Fitting a minibinder to a bacterial sorting domain

How do you cover a surface that is oily and charged at once? Our site, built from strands and loops, sets methionine, leucine and valine beside lysine and arginine, so a binder must bury the former without leaving the latter stranded. The target is a secretion system C-terminal sorting domain-containing protein from a Cryomorphaceae bacterium. Nothing here is measured: every structure and binding effect is a computational prediction.

Here is the target: MKADSLGCVVPRCQYVSLPEPEPKTSINLYPNPTHGSFYLQGLQGKTLSLRVYDASGQEVLYQESISEGEAIQLNEQPSGLYMLQLLERGEVLFRKKIVKH

And here is our starting binder, 78 residues long: PPPPTLAEVVRDNPEFRRIMRGYVRDKAEEVGAKTLEEAARIAHQEMAQEQQKIQPPGPPVVIDPNDSDTFARVVLSQ

The binder meets the site mainly through its second and third helices and the following loop. Each round edits the best design so far, which we call the parent sequence.

Round 1. When G22->M, Y23->Q and E50->Y are introduced, the predicted complex is far weaker. Binder M22 now lies against target R95, but Q23 gives up the tyrosine's hydrogen bond to target K97, and Y50 touches that lysine without the old salt bridge. The binder also shifts. Losing both polar partners of K97 plausibly outweighs the added nonpolar contact.

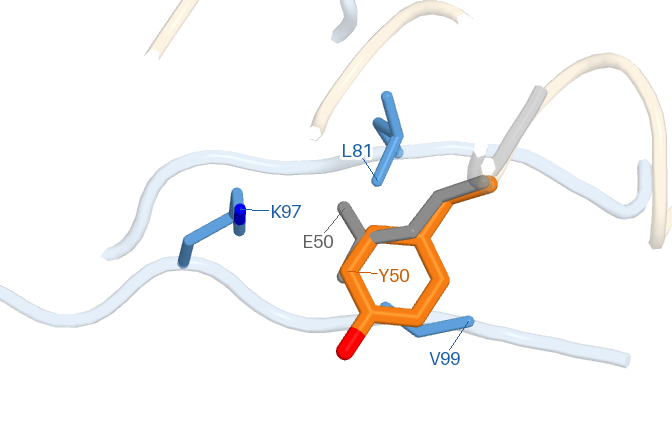
E50->Y near target L81, K97 and V99, with the old binder overlaid on the new pose; in close-ups, old side chains are gray, new ones orange and target residues blue. Only one of the repeated predictions is pictured each time, with dashes for its possible hydrogen bonds; a bond that most other predictions lack is treated as absent in the text.

Round 2. The predicted outcome of F16->L, M20->N and Y23->W is a large loss of binding. In the parent, all three binder positions touch target M83. The variant cannot be placed reliably, so we can only suspect that reshaping this hydrophobic cluster, and putting a polar amide in it, is too disruptive.

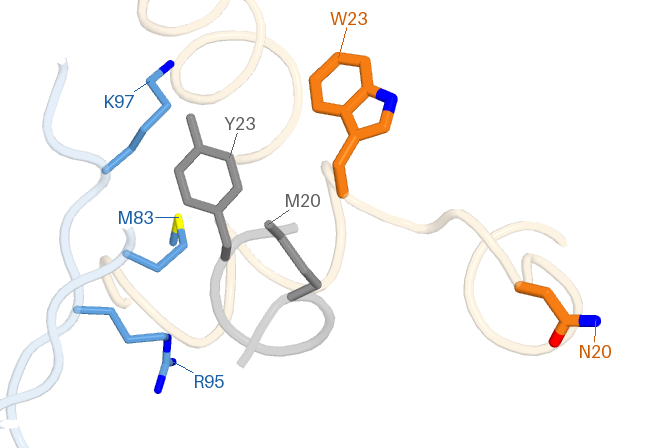
Y23->W and M20->N, overlaid on the parent's pose, near target M83, R95 and K97.

Round 3. With E15->L and I19->Y, binding is expected to fall far below that of the parent sequence. Binder position 15 loses its hydrogen bond to target Y53. Y19 leaves Y53 too, reaching the backbone of target L84 and K96, while binder Y23 comes off target M83. The larger ring may crowd its neighbours despite its new hydrogen bonds.

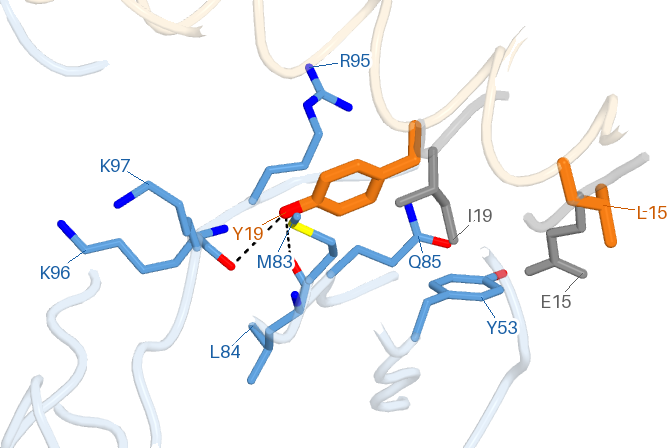
I19->Y and E15->L with target Y53, M83, L84, Q85, R95, K96 and K97.

Round 4. The binder with I19->T, Y23->W and E50->M should, by prediction, bind far less avidly than the parent. No dependable arrangement emerges. Chemically, threonine offers target Y53 and M83 less hydrophobic surface, and methionine cannot pair with the charge of target K97, but we cannot apportion the blame.

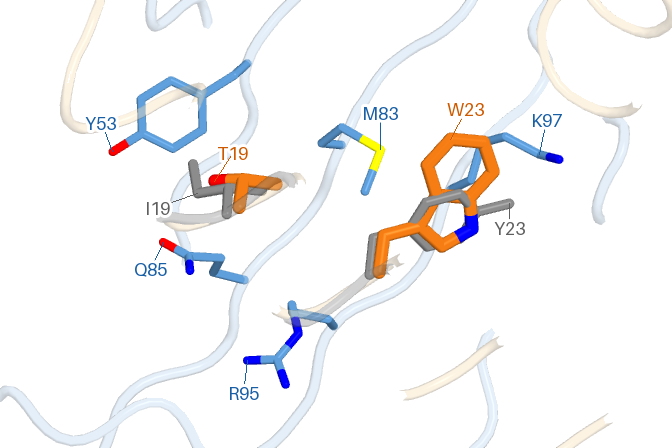
Y23->W and I19->T, overlaid on the parent's pose, near target Y53, M83, Q85, R95 and K97.

Round 5. For the N13->H, F16->L and E46->L variant, predicted affinity declines. Binder H13 touches target G57 without the asparagine's backbone hydrogen bond, L16 no longer reaches target A55, and L46 makes no lasting contact. The binder moves, and its D26 loses a salt bridge to target R95, so the cost may be spread across the interface.

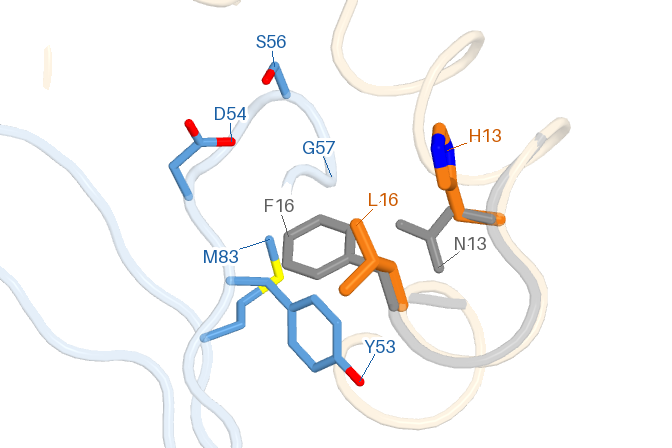
F16->L and N13->H near target Y53, D54, S56, G57 and M83, with the old binder overlaid on the new pose.

Round 6. When M20->Q and M47->L are introduced, the modelled complex is much weaker. The parent's methionines cover target M83 and L81, respectively. The variant has no trustworthy placement; perhaps neither a polar amide nor a shorter, branched chain reproduces methionine's flexible, oily fit.

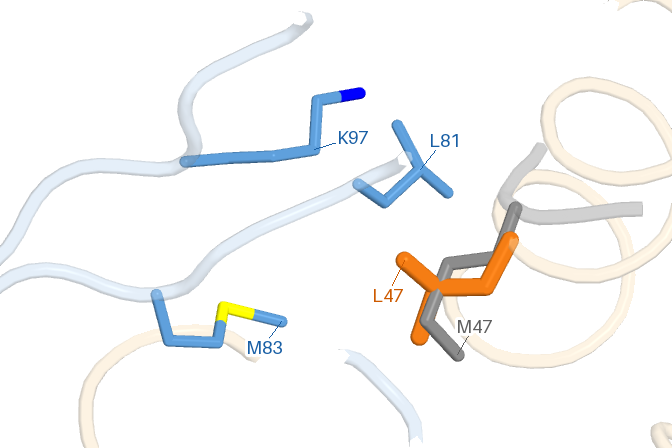
M47->L with target L81, M83 and K97.

Round 7. The computed outcome of F16->Q and E46->I is a heavy loss of binding. Binder E46 only grazes target K97, whereas F16 spans target Y53, A55, G57 and M83. Removing the ring is the tempting explanation, but without a credible pose we cannot check it.

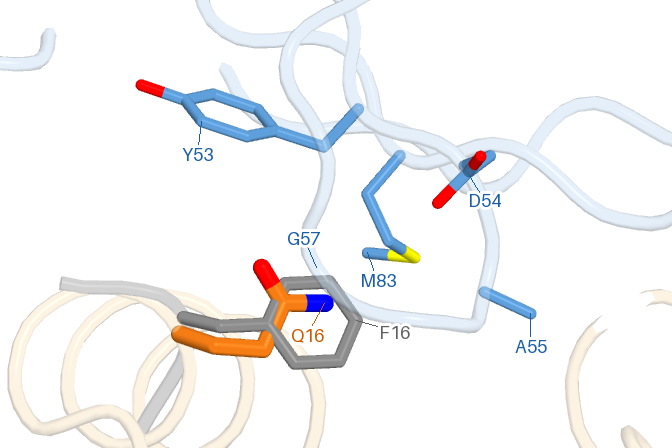
F16->Q, overlaid on the parent's pose, near target Y53, D54, A55, G57 and M83.

Round 8. With F16->K, P57->A and V74->I, binding is expected to increase, and this becomes the parent sequence. Binder K16 trades the ring's broad coverage for a hydrogen bond to the backbone of target D54, while still touching target G57. Binder positions 57 and 74 make no lasting contact either way. So the ring is not indispensable, though the contacts do not establish which edit helps.

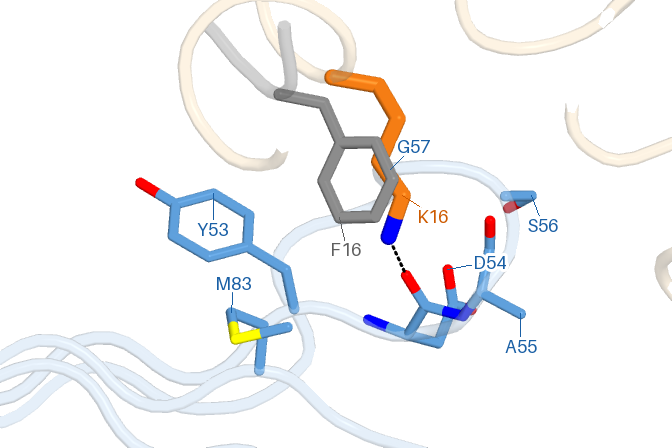
F16->K with target Y53, D54, A55, S56, G57 and M83.

Round 9. The binder with K16->F and E50->D is predicted to bind more avidly still, and becomes the parent. Binder F16 regains target Y53, A55 and M83. D50 keeps the salt bridge to target K97 and adds contact with V99, suggesting that the shorter acid fits well. Either edit could be responsible, and binder A57 and I74 travel onward with them.

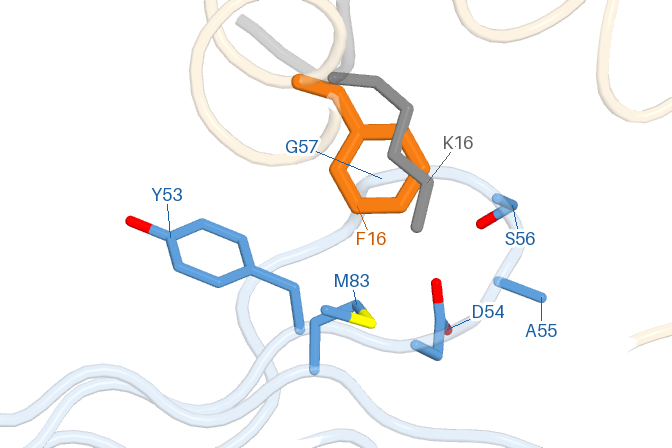
K16->F with target Y53, D54, A55, S56, G57 and M83.

Round 10. For F16->Q, Y23->M and Q55->Y, predicted affinity drops steeply. Binder Q16 makes the same contacts that K16 did, and M23 still reaches target M83 and K97. Y55, however, loses the glutamine's hydrogen bond to the backbone of target S79. That loss, or removing two rings from the second helix, could explain the result.

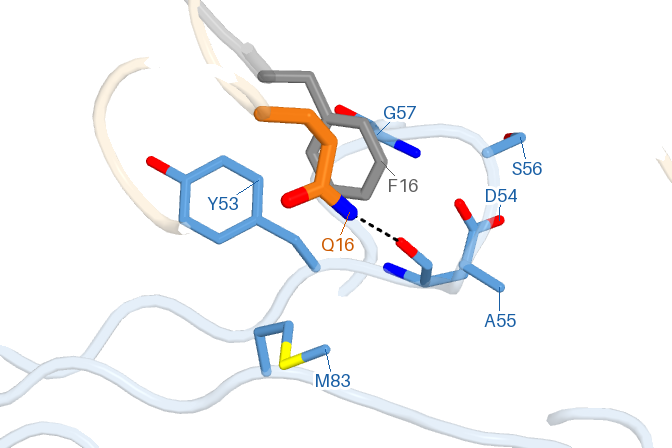
F16->Q with target Y53, D54, A55, S56, G57 and M83.

Round 11. When Q51->L and G58->F are introduced, the predicted complex is tighter, and we carry both edits forward. Binder Q51 only brushed target L81; leucine settles against it, and binder D50 now reaches it too. Leucine against leucine is a natural way to bury oily surface. Binder F58 has no stable target contact, although it could contribute indirectly.

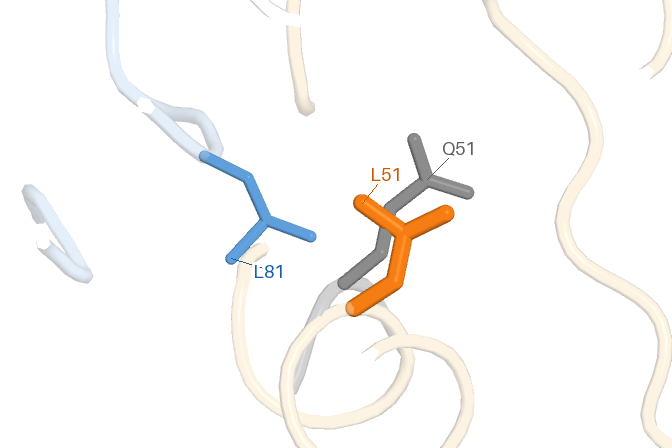
Q51->L beside target L81.

Round 12. The predicted outcome of L6->K, I19->V and Y23->F is a large loss of binding. Binder position 6 loses a faint contact with target A55, while V19 keeps target Y53 and Q85, and F23 keeps M83 and K97. Elsewhere, binder V9 and F16 slip off target S56 and A55, respectively, and binder E15 approaches the like-charged target E59. These indirect changes may matter most.

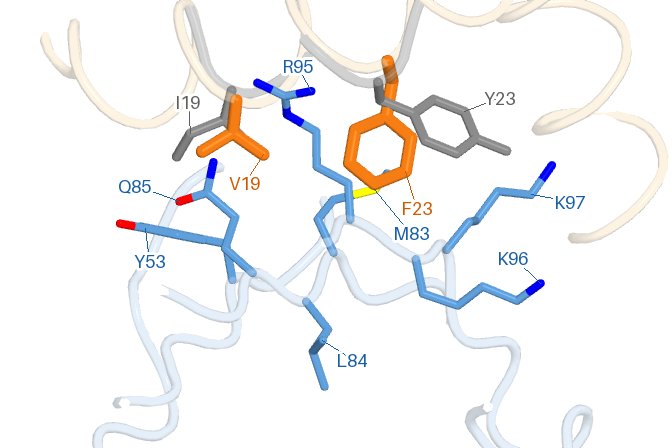
Y23->F and I19->V with target Y53, M83, L84, Q85, R95, K96 and K97.

Round 13. With N13->S and G22->W, binding is expected to decrease sharply relative to the parent. Binder S13 loses a light touch on target S56 and G57, and W22 presses against target E22 and R95. The binder repositions, and its V61 leaves target S56. As in round 1, bulk at binder position 22 accompanies a displaced pose, so space there may be limited.

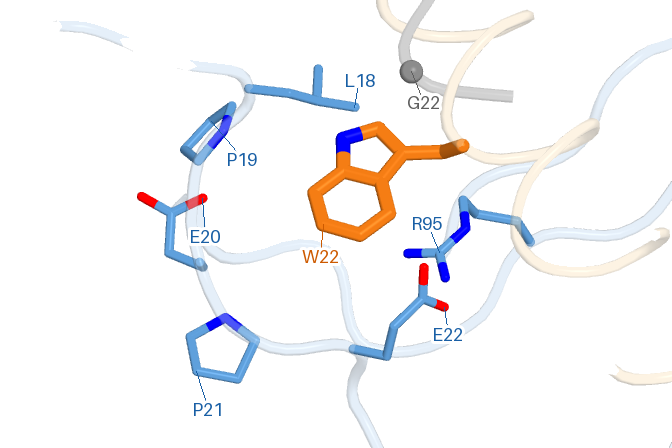
G22->W with target L18, P19, E20, P21, E22 and R95.

Round 14. The binder with L51->K and I63->A is predicted to bind much less avidly than the parent. Both positions lose target L81, which binder L51 covered and I63 only skimmed. A charged lysine and a small alanine are probably poor cover for an exposed leucine.

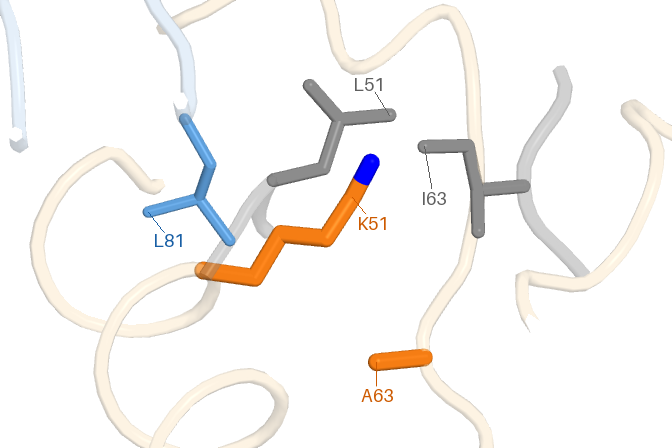
L51->K and I63->A near target L81.

Round 15. For M20->F and D26->E, computed affinity declines severely. Binder F20 still touches target M83, and E26 retains the salt bridge to target R95. Binder F16, however, loses M83. A rigid ring at position 20 may crowd it away, although that is a modest visible change for so large an effect.

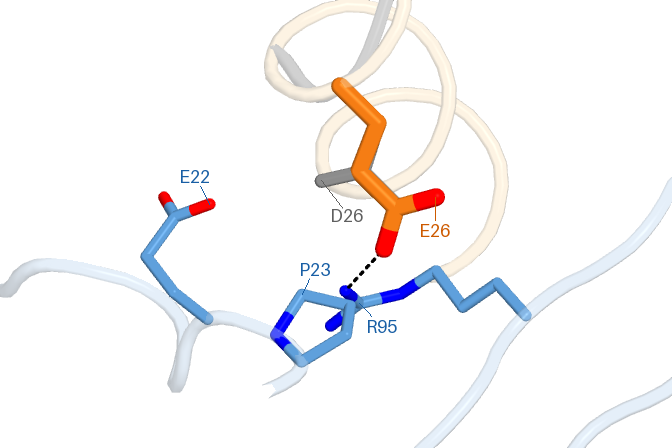
D26->E near target E22, P23 and R95, with the old binder overlaid on the new pose.

Round 16. When L6->N and I54->V are introduced, the predicted complex is about as tight as before, and we keep the parent. Binder N6 loses the faint contact with target A55. V54 stays on target G80 and exchanges S79 and V99 for H101. This edge of the site seems to accept a slightly smaller branched side chain.

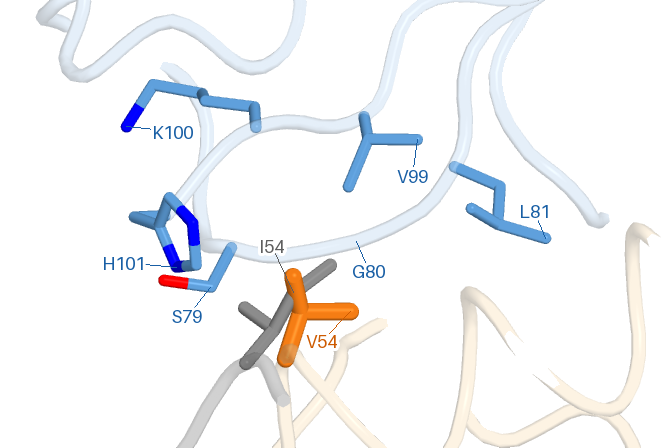
I54->V with target S79, G80, L81, V99, K100 and H101.

Round 17. The modelled outcome of M47->L, I54->A and F58->G is a major loss of binding. Binder L47 still meets target L81, but A54 retains only target G80, and binder V61 leaves target S56. Alanine may be too small where valine is tolerated. Binder position 58 makes no lasting contact in either form, yet its reversal could also matter.

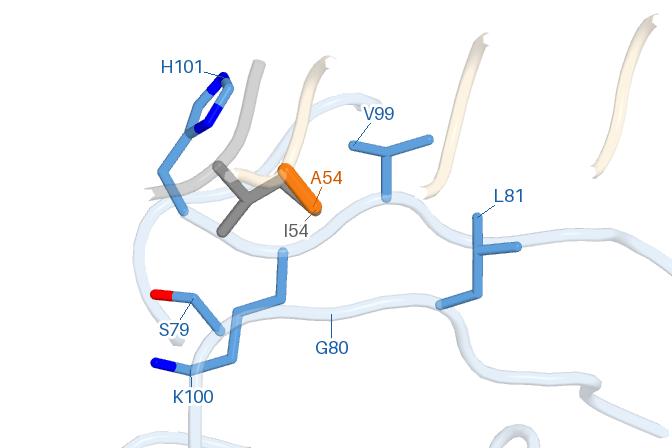
I54->A with target S79, G80, L81, V99, K100 and H101.

Round 18. With D50->F and L51->F, binding is expected to drop far below the parent's. Binder F50 touches target K97 and V99 but cannot form the salt bridge, F51 stays on target L81, and the binder adopts a different placement. Adjacent rings may be too bulky, and the lysine again loses its acidic partner.

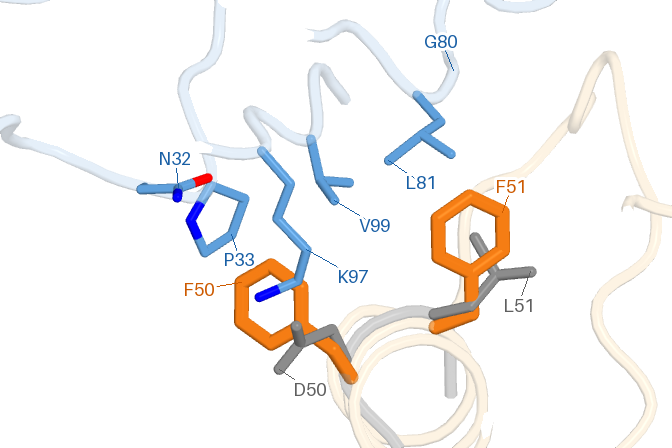
D50->F and L51->F near target N32, P33, G80, L81, K97 and V99, with the old binder overlaid on the new pose.

Round 19. The binder with V61->A and I63->M should, by prediction, bind far less avidly than the parent. Binder A61 lets go of target A55 and S56, and M63 makes no lasting contact. The whole binder moves, taking its F16 off target Y53 and G57. This loop may therefore help position the helices.

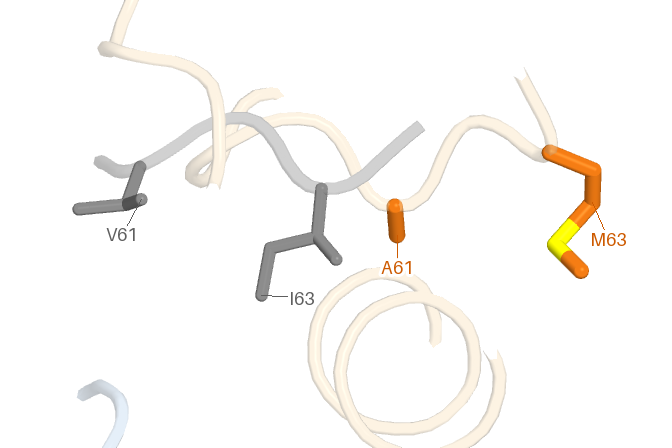
V61->A and I63->M, with the old binder overlaid on the new pose and no target residue close enough to draw.

The best design overall comes from round 11 and carries E50->D, Q51->L, P57->A, G58->F and V74->I. It is predicted to bind far better than the start, with a confidently modelled interface.

Here is its sequence: PPPPTLAEVVRDNPEFRRIMRGYVRDKAEEVGAKTLEEAARIAHQEMAQDLQKIQPAFPPVVIDPNDSDTFARIVLSQ

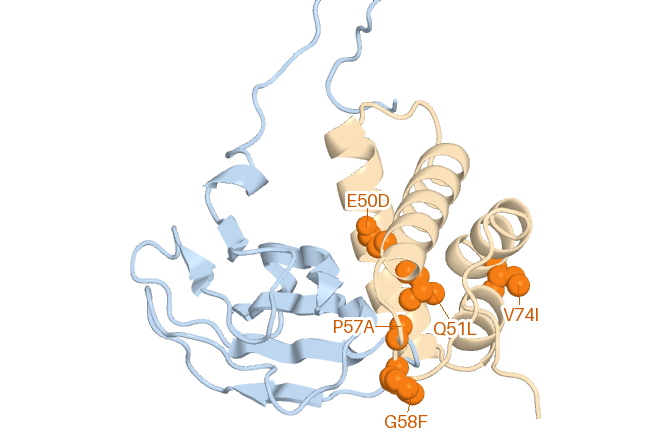
The final complex, with the target pale blue, the binder pale orange and side chains that differ from the start as orange spheres.

So what does this target want? Edits always come in groups, so our lessons about single positions are inferences. The predictions favor a hydrophobic core of binder F16, I19, M20 and Y23 over target Y53 and M83, although lysine at position 16 appears in one improved design. They favor binder M47 and L51 against target L81, a branched isoleucine or valine at binder position 54 near target G80, and binder V9 and V61 at the target loop around S56.

Beside that core, the predictions favor acids facing the target's positive charges: binder D26 with target R95, and binder D50 with target K97. They argue against removing the acid at binder position 50, adding bulk at 19 or 22, replacing the methionines at 20 and 47, putting a charge at 51, or trimming 54 or 61 to alanine. Cover the oily patches with side chains that fit, and give the neighbouring charges a partner.